# Tuning a minibinder against a bacterial heat shock protein

Target, a heat shock protein from Gammaproteobacteria, or possibly one domain of it: MKEKPAVEVRLDKWLWAARFYKTRALAREMIEGGKVHYNGQRSKPSKIVELNATLTLRQGNDERTVIVKAITEQRRPPARQPCCMKRLRKV

Starting binder, 68 residues: QSYRERFRRQGNYTADDFEDGVMIARRKGKITPRAIWLANRDMVRDMGAKISEAEFVRYVEAYLRENQ

Structure prediction before any mutation:
């Protein structure tokens, strides 16, 4: 299928759908609090997520770097990891 | 509690989303149930909850009575 309407997904919704945060309200709060960077910069919850964008997520002393590999707005069950995340192989 | 039942089976907007949305709005100084609704309205609608302002406000009022 070559012509599908692009589904635009906000950063706060994407983070919730990918199960980085329990609720979308929490995802929004983390973005607004500077705990989430989009391609190296602070962002807004309303940022439309793009394929291959690099997200930096800070939780306490931990920092995770993830690459957006799928655009989805549907939250999957916790028993399955989202296929929208991939760690870079280099370094 | 009726908001827990209202949101439990729909999936996208959950009782946890409601509780976090109310709590976060209150922390940012939104005091009245209507102000809390306005702070959450776009997310509630985008998550597919088919709920009116009046119905949401009633749930917020009940929540506030329980959690002062």
């Amino acid at each position: 299928m070559k012509e599908k309407p692009a589904v635009e997904v906000r950063l706060d919704k994407w983070l919730w759908a990918a199960r980085f945060y329990k609720t979308r309200a929490l995802a929004r709060e983390m973005i607004e609090g500077g705990k989430v960077h989009y391609n190296g910069q602070r962002s807004k919850p309303s940022k439309i997520v793009e394929l291959n964008a690099t997200l930096t997520l800070r939780q306490g002393n931990d920092e995770r770097t993830v690459i957006v590999k799928a655009i989805t707005e549907q939250r999957r069950p916790p028993a399955r990891q989202p296929c929208c995340m991939k760690r870079l192989r280099k370094v | 509690q009726s908001y827990r039942e209202r949101f439990r089976r729909q999936g996208n907007y959950t009782a946890d989303d409601f509780e976090d949305g109310v709590m976060i709005a209150r922390r940012k100084g939104k005091i009245t149930p209507r102000a809390i609704w306005l702070a959450n309205r776009d997310m509630v609608r985008d998550m597919g909850a088919k709920i009116s302002e009046a119905e949401f406000v009633r749930y917020v009022e009940a929540y506030l009575r329980e959690n002062q």

The target site is mostly helical, with basic Lys13, Arg24 and Arg28, acidic Glu29 and Glu32, and nonpolar Trp16 and Ala25. A loop adds Lys22 and Thr23. The binder faces it with helix 2 (Asp16, Asp17, Asp20, Ile24, Lys28) and helix 3 (Met43, Asp46, Met47).

All structures and binding outcomes here are computed, and none is measured. Mutations are always in the binder. Each variant is made from, and compared with, the best design so far, called the reference.

## Variant 1

What would you expect Asp16Tyr + Lys28Gly to do to binding, if anything?

Result: Weaken it greatly, by prediction. In the reference, these helix 2 residues form salt bridges, Asp16 with target Lys22 and Lys28 with target Glu29 and Glu32. The variant cannot be placed reliably. Both charges are gone, and glycine may also loosen the helix.

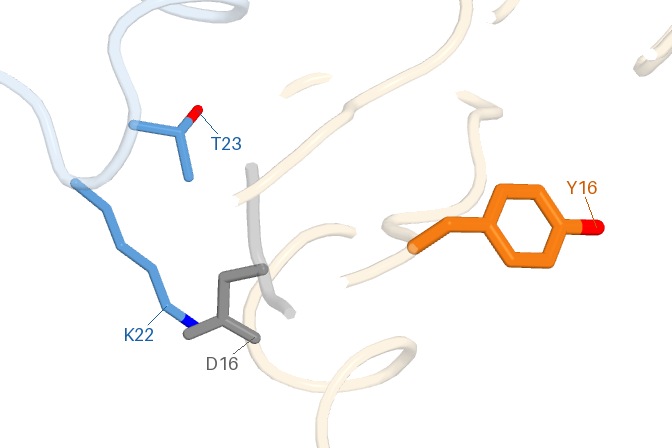
Asp16Tyr overlaid on the reference pose, with the old side chain gray, the new one orange, and target Lys22 and Thr23 blue. The close-ups each come from a single predicted structure, whose polar contacts are dashed; the text goes by what most predictions agree on, which may be fewer bonds.

## Variant 2

What's the binding verdict on Asp20Glu + Met43Glu?

Result: Unfavorable, with much weaker predicted binding. Binder Asp20 ordinarily hydrogen-bonds to target Thr23, while Met43 lies against target Arg24, Ala25 and Arg28. With both replaced, no dependable complex emerges, and either mutation could be responsible.

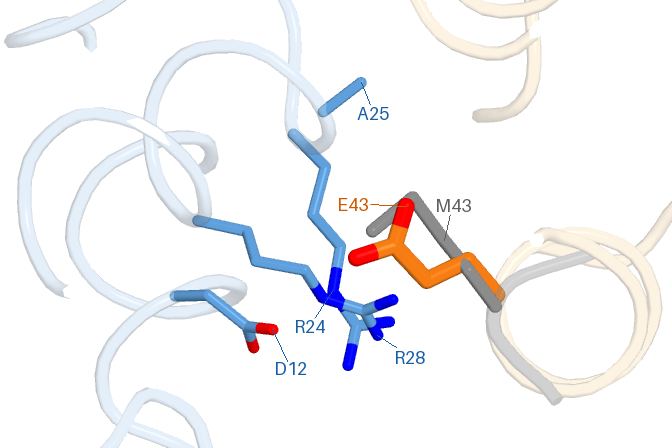
Met43Glu overlaid on the reference pose, near target Arg24, Ala25 and Arg28.

## Variant 3

Rate Met43Glu alone: helps, hurts, or neutral?

Result: Hurts predicted binding badly. This helix 3 mutation is enough to leave the docking uncertain. Methionine probably suits target Ala25 and the hydrocarbon stems of the arginines better than a carboxylate does, despite their positive tips.

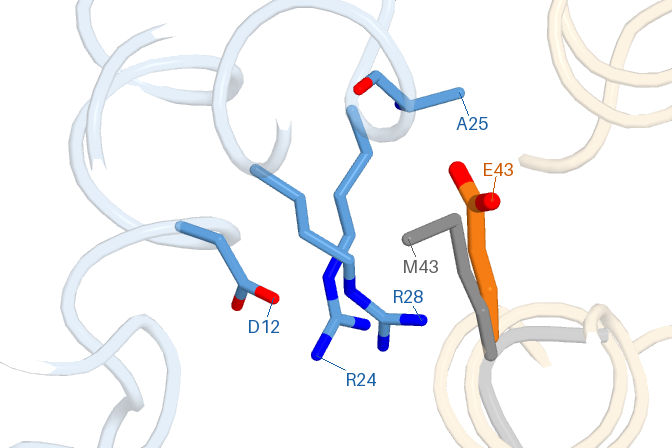
Met43Glu laid onto the reference pose, with target Asp12, Arg24, Ala25 and Arg28.

## Variant 4

How would you expect Met23Arg to affect binding?

Result: It is predicted to strengthen it. Neither side chain at this helix 2 position keeps in touch with the target, so the contacts do not explain the gain. Met23Arg is carried forward in the new reference.

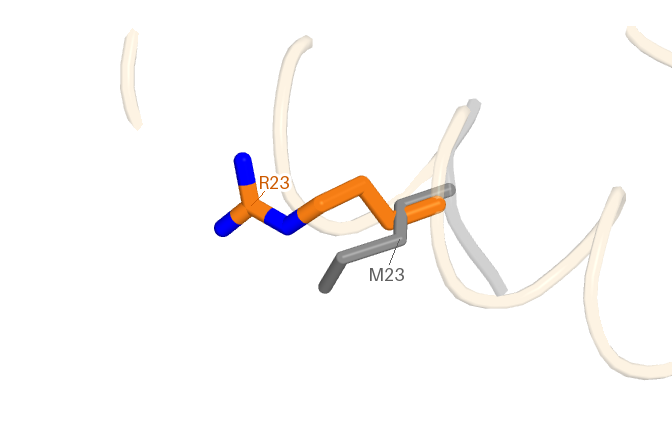
Met23Arg, with no target residue near enough to draw.

## Variant 5

What's the verdict on Asn12His + Ile24Thr?

Result: Unfavorable, with far weaker modelled binding. Binder loop residue 12 rests on target Trp16 either way. On helix 2, Thr24 keeps isoleucine's contact with target Glu29 but loses Ala25. Reduced nonpolar packing may be the cost, though the histidine could contribute.

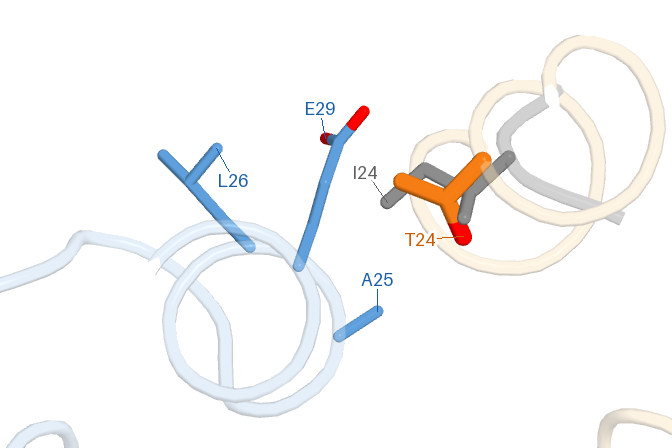
Ile24Thr beside target Ala25, Leu26 and Glu29.

## Variant 6

With binder Arg23 now in place, does Met43Glu help, hurt, or do nothing?

Result: Hurts, in the prediction. Glu43 forms a salt bridge with target Arg28 and still leans on Arg24, but methionine's contact with Ala25 disappears. The new charge pair apparently does not repay the lost packing.

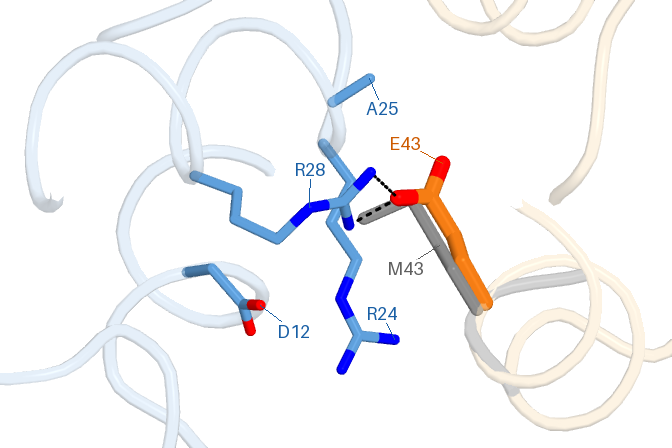
Met43Glu among target Arg24, Ala25 and Arg28.

## Variant 7

What should Asp17Asn + Asn40Glu do to binding strength?

Result: Probably raise it, according to the model. Asn17, like the aspartate, sits against target Thr23 and hydrogen-bonds to the backbone of Arg24. On helix 3, Asn40 has no lasting partner, whereas Glu40 makes a salt bridge with target Arg28. That bridge plausibly helps, since it comes without sacrificing binder Met43, but neither mutation is tested alone. Both enter the reference.

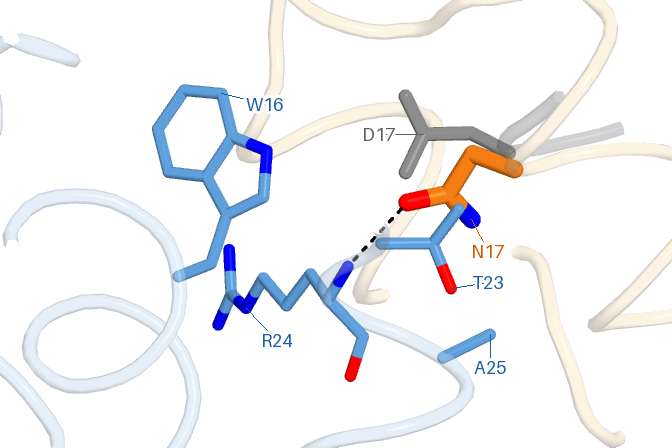
Asp17Asn beside target Trp16, Thr23, Arg24 and Ala25.

## Variant 8

What's the binding verdict on Asn17Arg + Lys28Glu?

Result: Unfavorable, with much weaker computed binding and no trustworthy placement. Arginine may be too bulky where Asn17 meets the backbone of target Arg24. Reversing binder Lys28's charge could also turn its salt bridge with target Glu32 into repulsion.

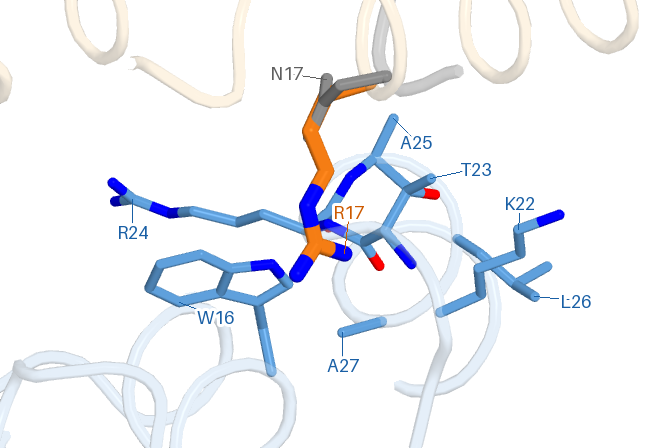
Asn17Arg overlaid on the reference pose, near target Trp16, Thr23 and Arg24.

## Variant 9

Rate Met43Glu in a binder that now carries Asn17 and Glu40: helps, hurts, or neutral?

Result: Hurts modelled binding severely. Without methionine against target Arg24, Ala25 and Arg28, the binder finds no convincing position. Binder Glu40 already pairs with that last arginine, so another acid nearby may add mostly repulsion.

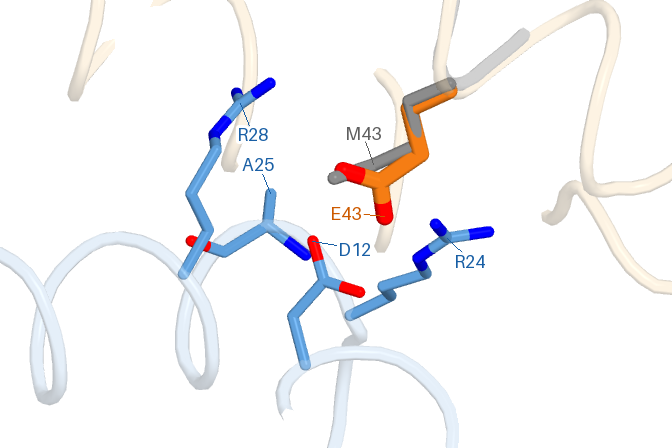
Met43Glu superimposed on the reference pose, facing target Arg24, Ala25 and Arg28.

## Variant 10

What would you expect from Ile24His + Ile31Ser?

Result: Stronger predicted binding. Where Ile24 touches target Ala25 and Glu29, His24 lies against Arg28 and Glu29 and hydrogen-bonds to Arg28 and Glu32. Binder Asp20 stops packing against target Thr23, and loop position 31 has no persistent target contact before or after. Histidine's ring can both donate and accept hydrogen bonds, which may suit this mixed-charge patch, although its effect is not isolated. Both mutations join the reference.

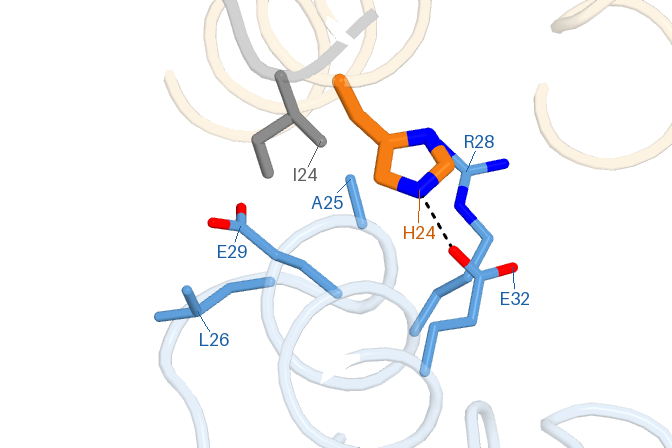
Ile24His with target Ala25, Arg28, Glu29 and Glu32.

## Variant 11

What's the verdict on Asn17Gln + Gly21Phe?

Result: Unfavorable, with far weaker binding expected. Gln17 keeps asparagine's contacts and reaches target Trp16. On helix 2, Gly21 only grazes target Ala25 and Arg28, while Phe21 presses on Ala25. Binder Asp20 regains its packing against target Thr23, but His24 loses its hydrogen bond to target Glu32, and Met43 leaves target Ala25. The added bulk seems to displace more useful contacts.

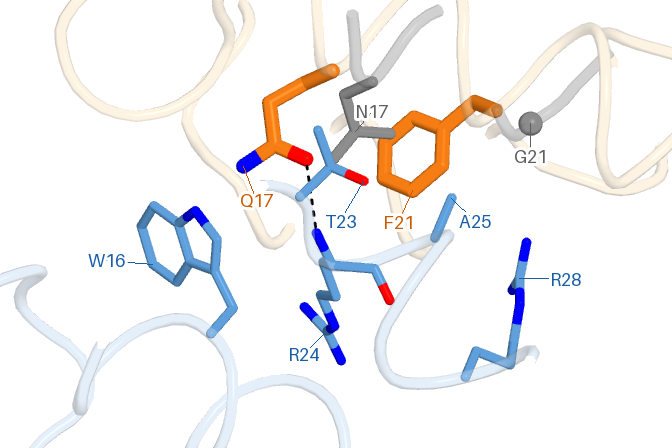
Asn17Gln + Gly21Phe near target Trp16, Thr23, Ala25 and Arg28.

## Variant 12

Is His24Asn + Asp46Ser helpful, harmful, or neutral?

Result: Very harmful to predicted binding, and the docking becomes unreliable. Serine cannot replace the salt bridges from Asp46, on helix 3, to target Lys13 and Arg24. Asparagine may also be too short to span target Arg28 and Glu32 as histidine does.

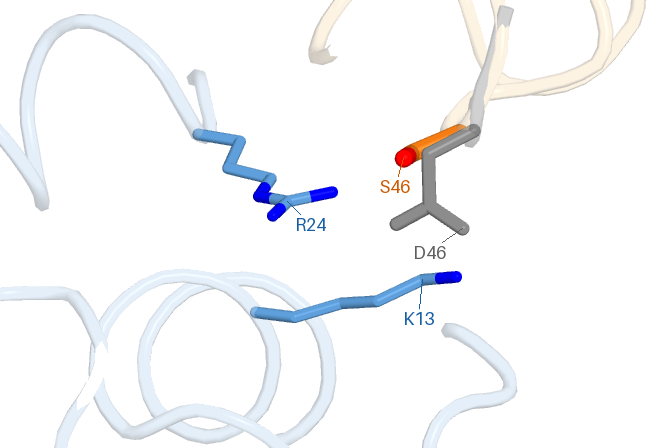
Asp46Ser overlaid on the reference pose, with target Lys13 and Arg24.

## Variant 13

What might Asp20Lys + Lys28Tyr do to binding?

Result: Weaken it sharply, the model suggests. Binder position 20 trades a hydrogen bond with target Thr23 for a salt bridge with Glu29. Tyr28 replaces the salt bridge to target Glu32 with a hydrogen bond and touches target Lys44. The binder shifts, gaining some helix 3 packing but losing contacts from Asn12, Asp16 and Asn17 to target Trp16, Lys22 and Thr23, respectively. Those losses likely outweigh the gains.

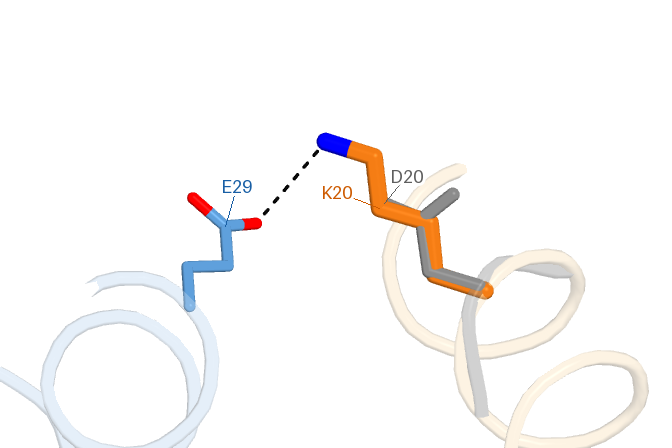
Asp20Lys and target Glu29, with the reference binder laid onto the new pose.

## Variant 14

What's the binding verdict on Asn12Lys + Asp16Asn?

Result: Unfavorable, with a large predicted loss. Binder Lys12 still rests on target Trp16 but brings its charge close to target Lys13. Asn16 gives up the salt bridge to target Lys22 and merely brushes Thr23, and the pose shifts. Both mutations make the binder more positive, probably a poor match for these lysines.

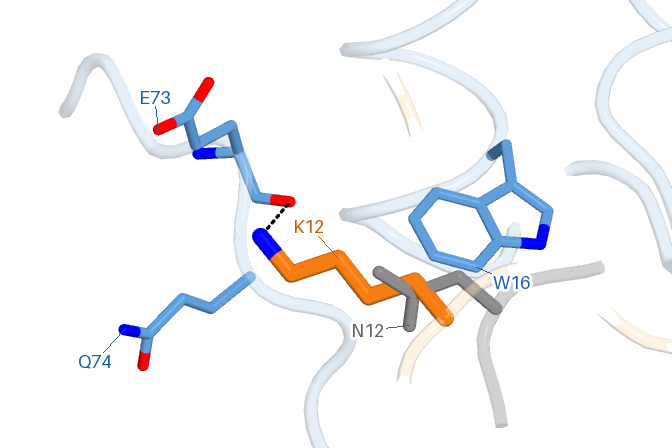
Asn12Lys with target Trp16, Glu73 and Gln74.

## Variant 15

Rate His24Ile + Met43Asp: helps, hurts, or neutral?

Result: Hurts computed binding greatly. The binder docks differently, and both positions leave the patch around target Arg28 for target Lys22, Ile24 through packing and Asp43 through a salt bridge. Earlier references tolerate Ile24, so suspicion falls mainly on the acid replacing methionine.

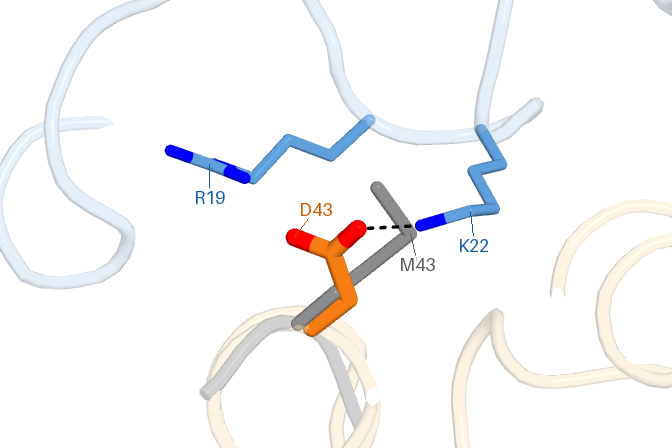
Met43Asp near target Arg19 and Lys22, with the reference binder laid onto the new pose.

## Variant 16

How would you expect binding to respond to Asn12Leu + Met43Val?

Result: It is predicted to weaken greatly, with no well-defined complex. Valine is nonpolar but short and less suited to helices, so it may not reproduce methionine's fit against target Arg24, Ala25 and Arg28. Replacing binder Asn12, which touches target Trp16, may also matter.

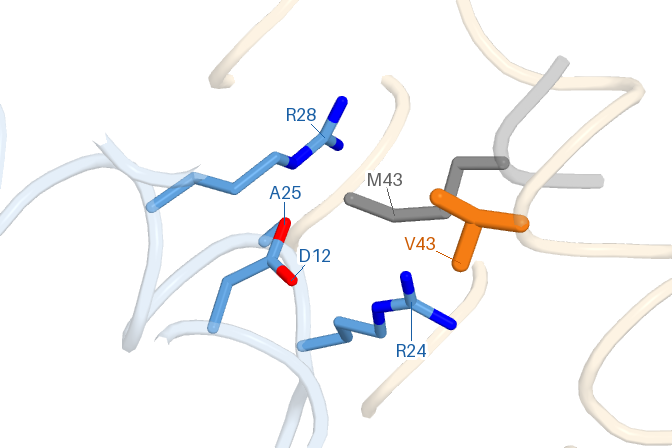
Met43Val with target Arg24, Ala25 and Arg28.

## Variant 17

What's the verdict on Met47Arg?

Result: Unfavorable, with much weaker modelled binding. Met47, on helix 3, nestles against target Trp16 and Arg24, whereas the variant has no credible placement. Arginine probably spoils that nonpolar fit while bringing positive charge toward target Lys13 and Arg24.

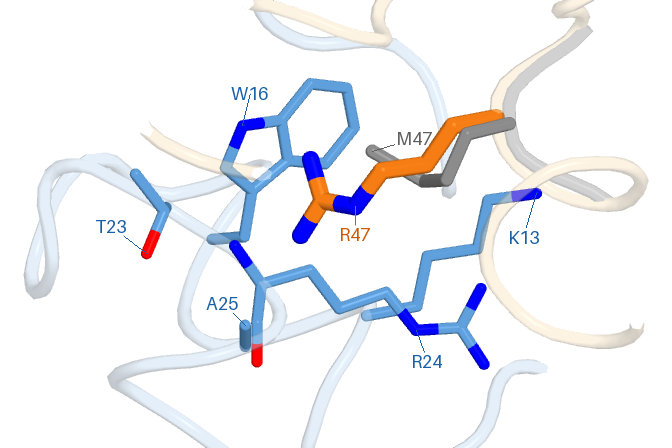
Met47Arg overlaid on the reference pose, near target Lys13, Trp16 and Arg24.

## What the predictions favor

The best design is variant 10, which carries Asp17Asn + Met23Arg + Ile24His + Ile31Ser + Asn40Glu. It is predicted to bind far better than the start, and its interface is modelled with confidence.

Final sequence: QSYRERFRRQGNYTADNFEDGVRHARRKGKSTPRAIWLAERDMVRDMGAKISEAEFVRYVEAYLRENQ

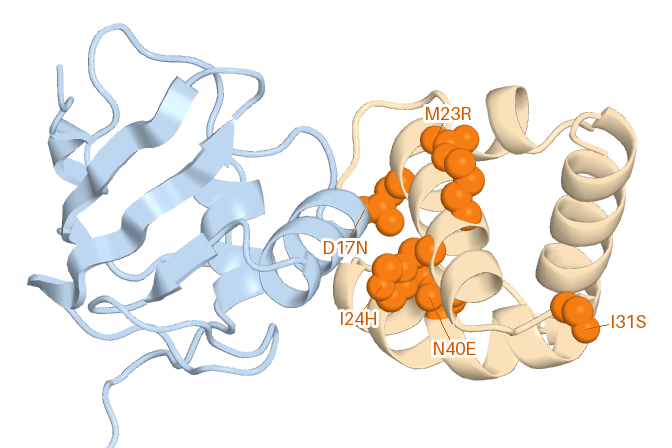
The final complex, with the target pale blue, the binder pale orange and the mutated side chains as orange spheres.

The predictions favor long nonpolar side chains on binder helix 3: Met43 against target Arg24, Ala25 and Arg28, and Met47 against target Trp16 and Arg24. Single mutations support both.

Evidence for the surrounding contacts comes from paired mutations and is less certain. It favors acids at binder positions 16, 40 and 46, facing target Lys22, Arg28 and the Lys13–Arg24 pair, respectively, and a lysine at binder position 28 facing target Glu32. Compact polar residues appear to complete the fit, with Asn12 on target Trp16, Asn17 at the backbone of target Arg24, Asp20 at target Thr23, and His24 between target Arg28 and Glu32.

The same predictions discourage charging either interface methionine, adding bulk at binder positions 17 and 21, bringing positive charge near target Lys13, and giving up established salt bridges.